The target is a bacterial 4Fe-4S dicluster domain-containing protein: MAFHLVVIRENCSGCRACQLACSQAHGAGFDPSRSRLFVRKDDVAGCDCPVVCRSCVDAACVGACPTAALTQTQQGWLSLDEASCIKCGACVQACPHDALRLDPSSRTPLACDGCDGSPACVAACVTGALEVRL

The starting antibody Fv (heavy chain H: and light chain L:, each numbered sequentially; target residues take no prefix): VH: DVQLQESGPSLVKPSQTLSLTCSVTGDSGQFNYLSWIRKFPGNRLEYMGFVYDEEHKRYNPSLKSRISITRDTSKNQYYLDLNSVTTEDTATYYCANINSDYWGQGTLVTVSA VL: DIVLTQSPATLSVTPGNSVSLSCRASQSIKSLLHWYQQKSHESPRLLIKYAKKSVSGIPSRFSGSGSGTDFTLSINSVETEDFGMYFCQQSDYQKYTFGGGTKLEIK

Modelled complex:
């Protein structure tokens, strides 16, 4: 059974607590630029919407990596070998959901690691806009 | 602006090694790897391989026993060596950073006795 | 080995008309398909990346669609400068391959 995050965008208040929880859980403190998800204002839909890694069955970002530094675990989340990453950004461009960004300092992908099965973003979302499905 | 330029012999005899140089000018800080591609007569393109550093190289399996791609960071140059060439290796050779769409002008290499 | 089959091999069109060029992969390559134009005596030029993403400096009459195994490059209202060779290229699993090309020529 594969882990993935589900967005229920009609429940999103736009508070962005999920971004801060994610960056803090990964040692970046309260730095939204280093969060592995983000909230985007959707002017067409008139709401704010979390953008998250979807744990794709056939992950384009993994296929795009020229050194196989980015891989998908059996649980469904991503794993990055930073030593093998050549910082080319191909994975960011390949994601059909635009869910990946580069770390502004290291220039490596901010890849959701599922928080080892206990996602901090879901825990921080008080409106139920983010859920885990197995 | 970044520019890539291929150089080397235009004529190589069968069984010899084809050696080409790609010189990068204008800014190499953003281009940390380079690929070689060739175009055969008849418009068929073939990806040959890339190099990032000594630890990160990938070669087309069809060429793996004959190809070497290397880098000299002090000269900002990349090298292609293709051993034991035959007339089937006659092609226009390009160096490129495919992800950024930077290509050299290409150099025609003819393999002929 | 992933094979990209482009069709038709040659496409004759009157300027002003629209065309579609096909690229079919022998197995799923996700959206990791790119389109290039190459005119005589020039290097390849990227038109569309990742199946449908635009490239800066490329006219909006070029668009891409598809995913998985079937991909299409569309050219709305072909102009005389568009004649030449068109190649698809896939980048899945670190093994890059090119299609055989489609020649776009004046009818």
């Amino acid at each position: 059974m594969a882990f993935h995050l589900v967005v229920i965008r009609e429940n999103c208040s736009g508070c962005r607590a999920c971004q801060l929880a994610c960056s803090q859980a990964h040692g970046a403190g309260f730095d939204p630029s280093r969060s592995r998800l983000f909230v985007r204002k959707d002017d067409v839909a008139g709401c704010d919407c979390p953008v998250v890694c979807r744990s794709c069955v056939d992950a384009a970002c993994v296929g795009a990596c020229p050194t196989a530094a980015l891989t998908q675990t059996q649980q469904g989340w991503l794993s990055l070998d930073e030593a093998s990453c050549i910082k080319c950004g191909a994975c960011v461009q390949a994601c059909p959901h635009d869910a990946l960004r580069l770390d502004p300092s290291s220039r490596t992908p901010l890849a959701c690691d599922g928080c080892d099965g206990s996602p901090a973003c879901v825990a921080a979302c008080v409106t139920g806009a983010l859920e885990v499905r197995l | 602006d970044v520019q890539l330029q291929e150089s080397g012999p235009s004529l190589v005899k069968p069984s010899q090694t084809l050696s080409l140089t790609c010189s990068v000018t204008g800014d190499s800080g953003q281009f940390n790897y380079l690929s070689w591609i060739r175009k055969f007569p008849g418009n068929r393109l073939e990806y040959m391989g890339f190099v990032y550093d000594e630890e990160h190289k990938r070669y087309n399996p069809s060429l793996k026993s004959r190809i070497s791609i290397t880098r000299d960071t002090s000269k900002n140059q990349y090298y292609l060596d293709l051993n034991s060439v035959t007339t089937e290796d006659t092609a226009t050779y390009y160096c490129a950073n495919i992800n950024s769409d930077y290509w050299g002008q290409g150099t025609l290499v003819t393999v002929s006795a | 080995d992933i094979v990209l089959t482009q069709s038709p091999a040659t496409l004759s069109v009157t300027p002003g008309n629209s065309v579609s060029l096909s690229c079919r992969a022998s197995q799923s390559i996700k959206s990791l398909l790119h389109w290039y134009q190459q005119k005589s005596h020039e290097s390849p030029r990227l038109l569309i990346k990742y199946a449908k993403k635009s490239v800066s400096g490329i006219p909006s009459r070029f668009s891409g669609s598809g995913s998985g195994t079937d991909f299409t490059l569309s050219i709305n209202s072909v102009e005389t400068e568009d004649f030449g060779m068109y190649f698809c290229q896939q980048s899945d699993y670190q093994k890059y391959t090119f299609g055989g090309g489609t020649k776009l020529e004046i009818k």

No experiment stands behind the structures and binding outcomes described here; all are computed predictions.

Round 1. Is the variant with H:Asn32 to Asp, H:Tyr33 to Asn, H:Arg58 to Phe and L:Tyr93 to Phe a poorer binder than the starting design?

Result: Yes, it is predicted to be far poorer, and it cannot be placed reliably on the target. The H:Tyr33 ring lies against Ile86 and Cys88, a nonpolar patch that the small, polar Asn probably cannot cover.

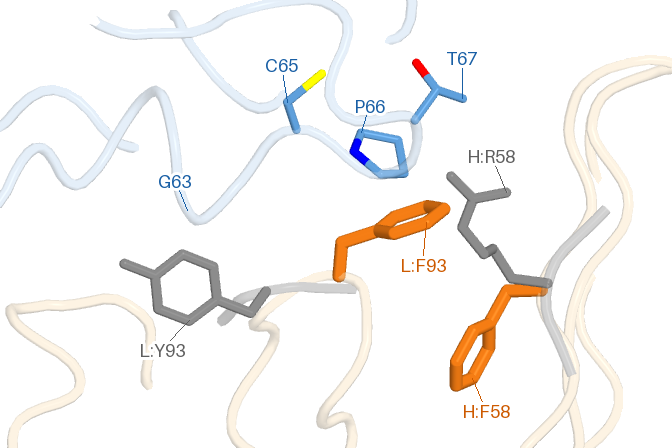
L:Tyr93 to Phe and H:Arg58 to Phe, overlaid on the earlier pose near Gly63 and Pro66, with old side chains gray, new ones orange and target residues blue. Only one of the repeated predictions is pictured each time, with dashes for its possible hydrogen bonds; the text follows the consensus of the predictions, so the two can differ.

Round 2. Is binding diminished with H:Arg58 to Leu, H:Asn99 to Asp, L:Tyr50 to Leu and L:Tyr93 to Ala?

Result: Yes, predicted binding is greatly diminished, and no dependable pose emerges. L:Tyr50 rests on Gln93 and Ala94, and branched Leu may fit that helix less well than a flat ring.

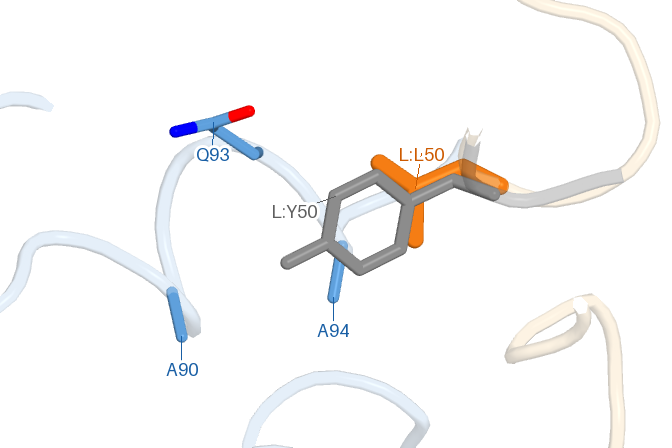
L:Tyr50 to Leu, overlaid on the earlier pose near Gln93 and Ala94.

Round 3. How is binding affected by L:Ser31 to Tyr, L:Lys53 to Leu, L:Ser91 to Asp and L:Tyr93 to Arg?

Result: Very negatively, in the prediction, with the new contacts uncertain. L:Lys53 forms a salt bridge with Asp98 and a hydrogen bond to the Gln93 backbone. A Leu side chain can make neither, which probably contributes.

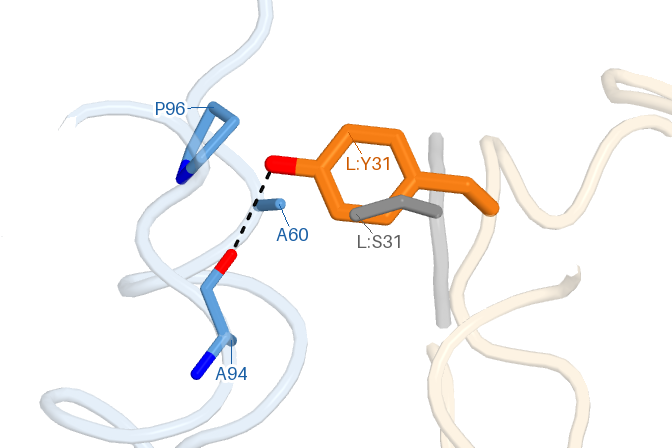
L:Ser31 to Tyr, with Ala60, Ala94 and Pro96.

Round 4. Would H:Asn32 to Asp, L:Lys49 to Val, L:Tyr50 to Arg and L:Gln94 to Ile strengthen the binder's grip?

Result: No, the modelled grip is much weaker, with no trustworthy pose. L:Lys49 hydrogen-bonds to Gln93, and L:Gln94 to the Cys65 backbone. Val and Ile lack side-chain donors, so both links are presumably lost.

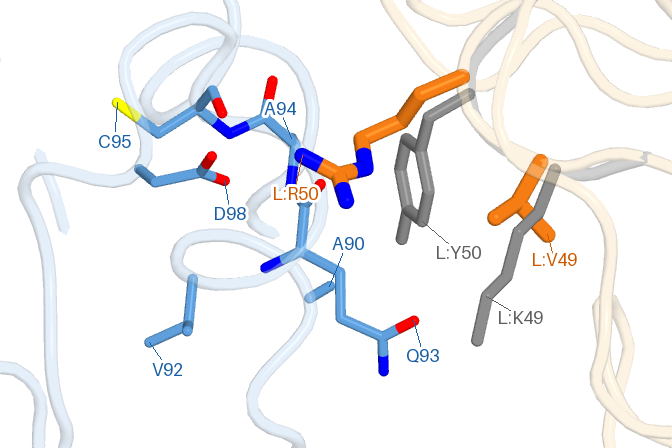
L:Tyr50 to Arg and L:Lys49 to Val, overlaid on the earlier pose near Gln93 and Ala94.

Round 5. If H:Tyr33 to Pro, H:Tyr52 to Trp, H:Asn99 to Gly and L:Lys53 to Phe were made, would binding suffer?

Result: Yes, it is expected to suffer badly, and the binder's placement is unclear. Both tyrosines touching Ile86 change, and Phe cannot pair with the charge of Asp98. Pro and Gly may also reshape their loops.

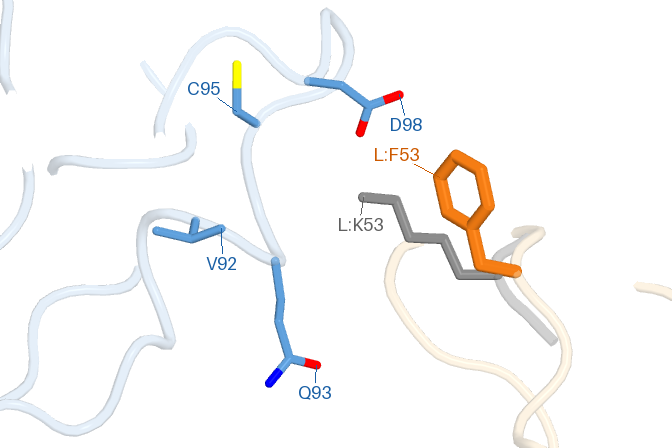
L:Lys53 to Phe, overlaid on the earlier pose near Gln93 and Asp98.

Round 6. Is the variant with H:Tyr52 to Ile, L:Lys30 to Val, L:Tyr50 to Asn and L:Gln94 to Ile a poorer binder than the running best?

Result: Yes, far poorer by computation, without a reliable structure. The swaps remove rings from Ile86 and Ala94, a salt-bridge partner from Asp58 and a hydrogen-bond donor from Cys65. Any of these could matter.

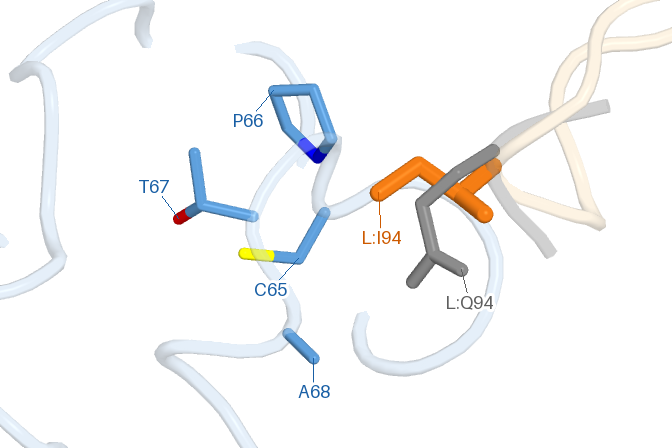
L:Gln94 to Ile, overlaid on the earlier pose near Cys65 and Pro66.

Round 7. Is binding diminished with L:Leu32 to Asn, L:Tyr50 to Val, L:Tyr93 to Asn and L:Gln94 to Trp?

Result: Yes, predicted binding falls steeply, so the starting design remains the running best. No convincing pose shows why, but Trp may crowd Cys65 and Pro66, where Gln fits, and Val may fall short of Gln93.

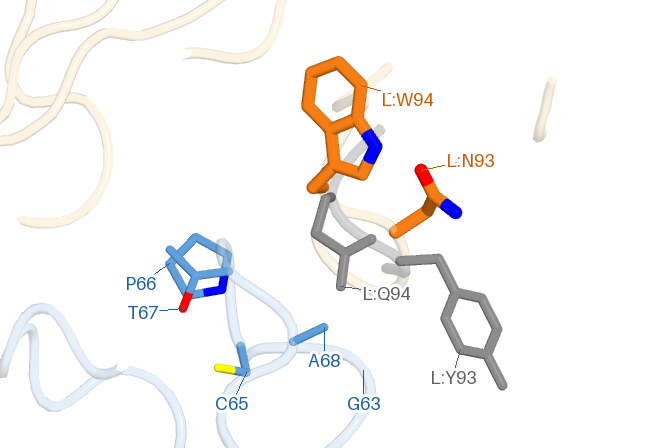
L:Gln94 to Trp and L:Tyr93 to Asn, overlaid on the earlier pose near Gly63, Cys65 and Pro66.

Round 8. How is binding affected by H:His56 to Lys, H:Ile98 to Leu, L:Ile29 to Val and L:Leu32 to Asn?

Result: Positively, by prediction, and all four swaps enter the running best. Where H:His56 touches Thr67, Ser84 and Ile86, the longer Lys stays against Ser84 and hydrogen-bonds to the Ala83 backbone. Where L:Leu32 covers Ala60, Gly63 and Ala64, Asn keeps Ala64 and bonds to the Ala60 backbone. Elsewhere, H:Asn99 gains a bond to the Cys88 backbone, and L:Tyr93 settles against Gly63.

Exposed backbone seems to reward polar partners, although the other two swaps, at sites without lasting target contact, could help indirectly. L:Asn32 also appears in round 7, a reminder that a group's outcome says little about any one member.

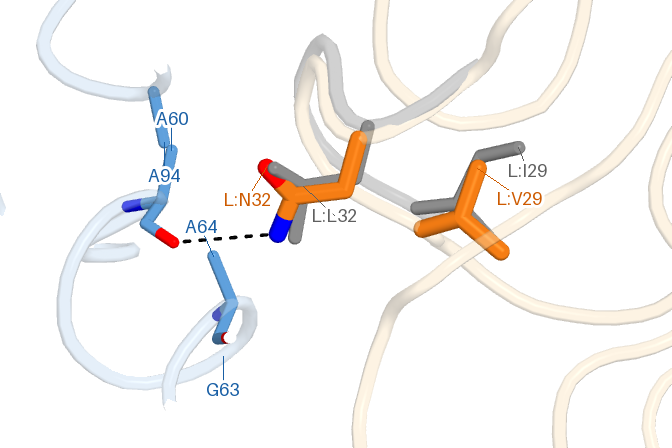
L:Leu32 to Asn and L:Ile29 to Val, with Ala60, Gly63 and Ala64.

Round 9. Would H:Phe50 to Ile, H:Tyr52 to Met, H:Lys56 to Met and L:Asp92 to Gln strengthen the grip?

Result: No, the computed grip weakens sharply, and the pose becomes uncertain. The rings against Pro66 and Ile86 disappear, and Met cannot donate Lys's hydrogen bond to Ala83. All are plausible costs.

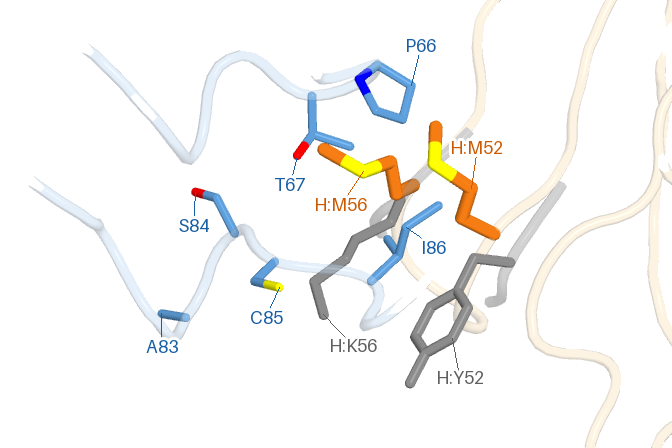
H:Lys56 to Met and H:Tyr52 to Met, overlaid on the earlier pose near Ala83, Ser84 and Ile86.

Round 10. If L:Lys30 to Ser, L:Ser31 to Val, L:Asp92 to Asn and L:Tyr93 to Lys were made, would binding suffer?

Result: No, it is predicted to improve, and all four swaps carry forward. L:Ser30 gives up the Asp58 salt bridge and the Ala59 contact, but hydrogen-bonds to the Asp58 backbone and still touches Ala60. L:Lys93 loses Tyr's packing against Gly63 while keeping their backbone-to-backbone bond. L:Val31 and L:Asn92 only graze the target, like their predecessors. These contacts do not clearly explain the gain.

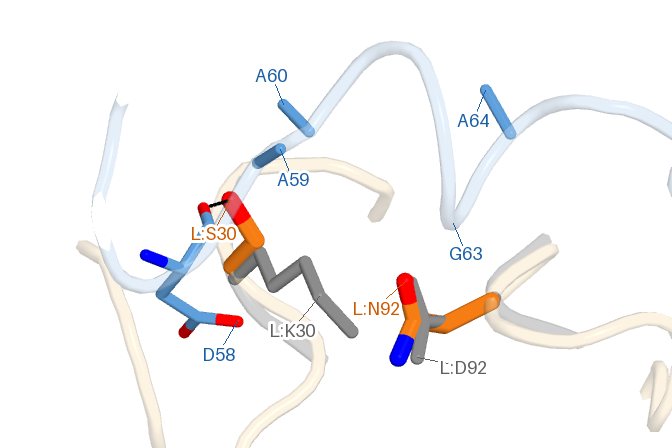
L:Lys30 to Ser and L:Asp92 to Asn, with Asp58, Ala60 and Gly63.

Round 11. Is the variant with H:Phe50 to Leu, H:Tyr52 to Val, L:Lys49 to Leu and L:Gln94 to Leu a poorer binder than the running best?

Result: Yes, it is modelled as far poorer. H:Leu50 loses hold of Pro66, and the light-chain leucines forfeit the hydrogen bonds to Gln93 and Cys65. Unchanged H:Lys56 and H:Arg58 also lose their bonds to the Ala83 and Pro66 backbones. H:Val52 still meets Ile86 and L:Leu94 still meets Pro66, but such packing apparently cannot compensate.

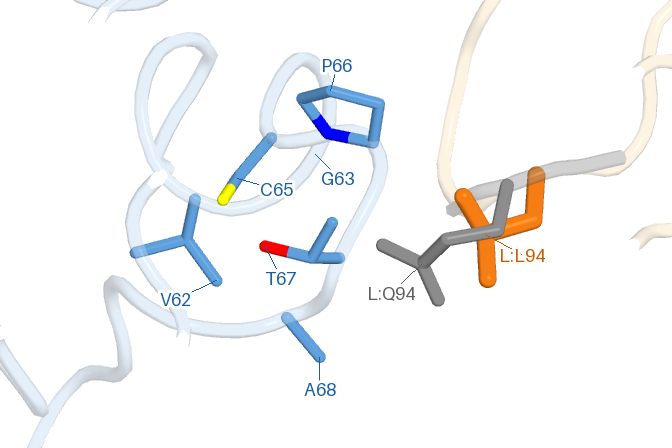
L:Gln94 to Leu, with Cys65 and Pro66.

Round 12. Is binding diminished with H:Tyr52 to Met, H:Lys56 to Leu, L:Asn32 to Leu and L:Gln94 to Leu?

Result: Yes, severely, according to the prediction. Every new side chain finds a contact: H:Met52 with Ile86, H:Leu56 with Thr67, L:Leu32 with Ala60, Gly63 and Ala64, and L:Leu94 with Pro66. Yet the hydrogen bonds to the Ala83, Ala60 and Cys65 backbones vanish, suggesting that nonpolar contact is a poor substitute here.

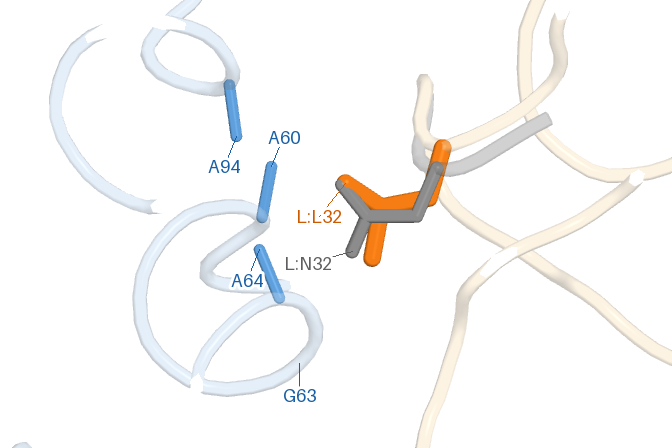
L:Asn32 to Leu, with Ala60, Gly63 and Ala64.

Round 13. How is binding affected by H:Tyr52 to Leu, H:Arg58 to Asn, L:Asn92 to Asp and L:Tyr96 to Ile?

Result: Negatively, as computed. H:Leu52 keeps Ile86, but H:Asn58, probably too short, loses the bond to the Pro66 backbone. L:Ile96 drops Tyr's faint contact with Ala64 and Pro66, and L:Ser30 loses its Asp58 bond. New packing of L:Asp92 against Gly63 and L:Gln94 against Ala68 seems insufficient to offset this.

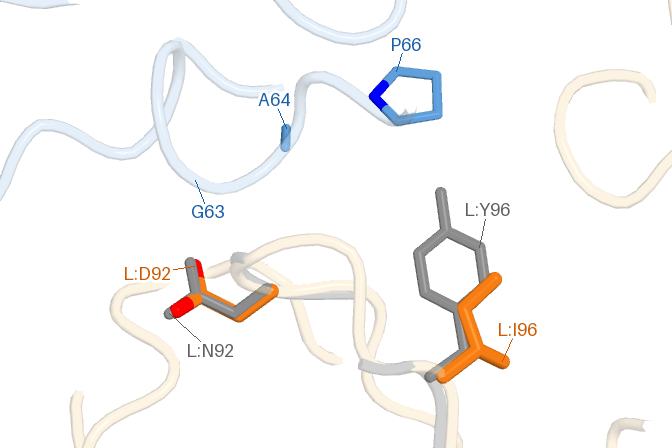
L:Asn92 to Asp and L:Tyr96 to Ile, with Gly63, Ala64 and Pro66.

Round 14. Would H:Gly29 to Ile, H:Arg58 to Glu, L:Ser30 to His and L:Lys93 to Arg strengthen the grip?

Result: No, the predicted grip weakens. L:His30 and L:Arg93 preserve the bonds to the Asp58 and Gly63 backbones, and H:Ile29 makes no lasting contact. H:Glu58, however, cannot donate Arg's hydrogen bond to Pro66. Other lost bonds may add to the cost: H:Asn32 with Ile86, L:Ser28 with Asp58 and L:Lys53 with Cys95.

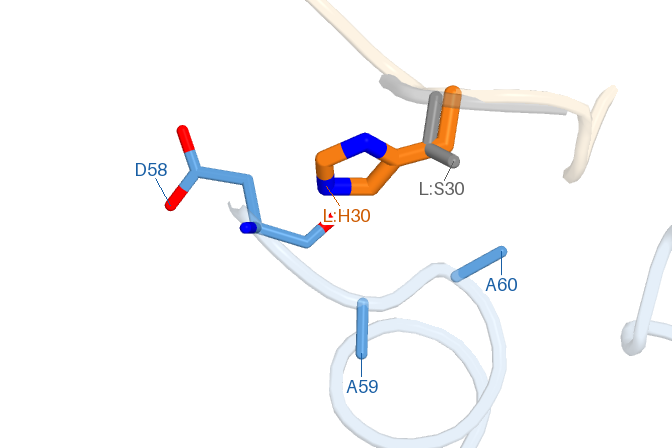
L:Ser30 to His, with Asp58, Ala59 and Ala60.

The best design overall combines the swaps of rounds 8 and 10 and is predicted to bind far better than the start: VH: DVQLQESGPSLVKPSQTLSLTCSVTGDSGQFNYLSWIRKFPGNRLEYMGFVYDEEKKRYNPSLKSRISITRDTSKNQYYLDLNSVTTEDTATYYCANLNSDYWGQGTLVTVSA VL: DIVLTQSPATLSVTPGNSVSLSCRASQSVSVNLHWYQQKSHESPRLLIKYAKKSVSGIPSRFSGSGSGTDFTLSINSVETEDFGMYFCQQSNKQKYTFGGGTKLEIK

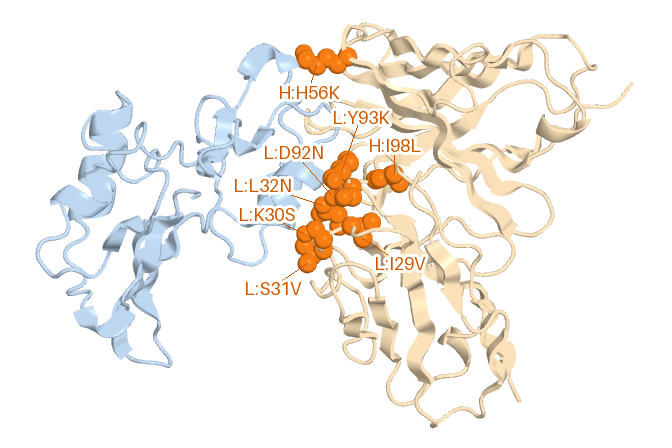
The final complex, target pale blue and binder pale orange, with side chains that differ from the start as orange spheres.

The predictions favor polar side chains that reach this target's backbone. Long donors suit H:Lys56 at Ala83, H:Arg58 at Pro66 and L:Gln94 at Cys65. Compact polar residues suit L:Ser30 at Asp58, L:Asn32 at Ala60, H:Asn32 at Ile86 and H:Asn99 at Cys88. L:Lys53 adds a positive charge opposite Asp98, while L:Lys49 and L:Ser28 bond to Gln93 and Asp58. L:Lys93 holds Gly63 through its backbone, as Tyr and Arg also can.

The predictions also favor keeping aromatic rings on the packing sites: H:Tyr33 and H:Tyr52 on Ile86, H:Phe50 on Pro66, and L:Tyr50 on Gln93 and Ala94. They argue against removing these rings, or trading hydrogen-bond donors for greasy side chains even when packing survives. Because every swap comes in a group, each single-position preference remains an inference.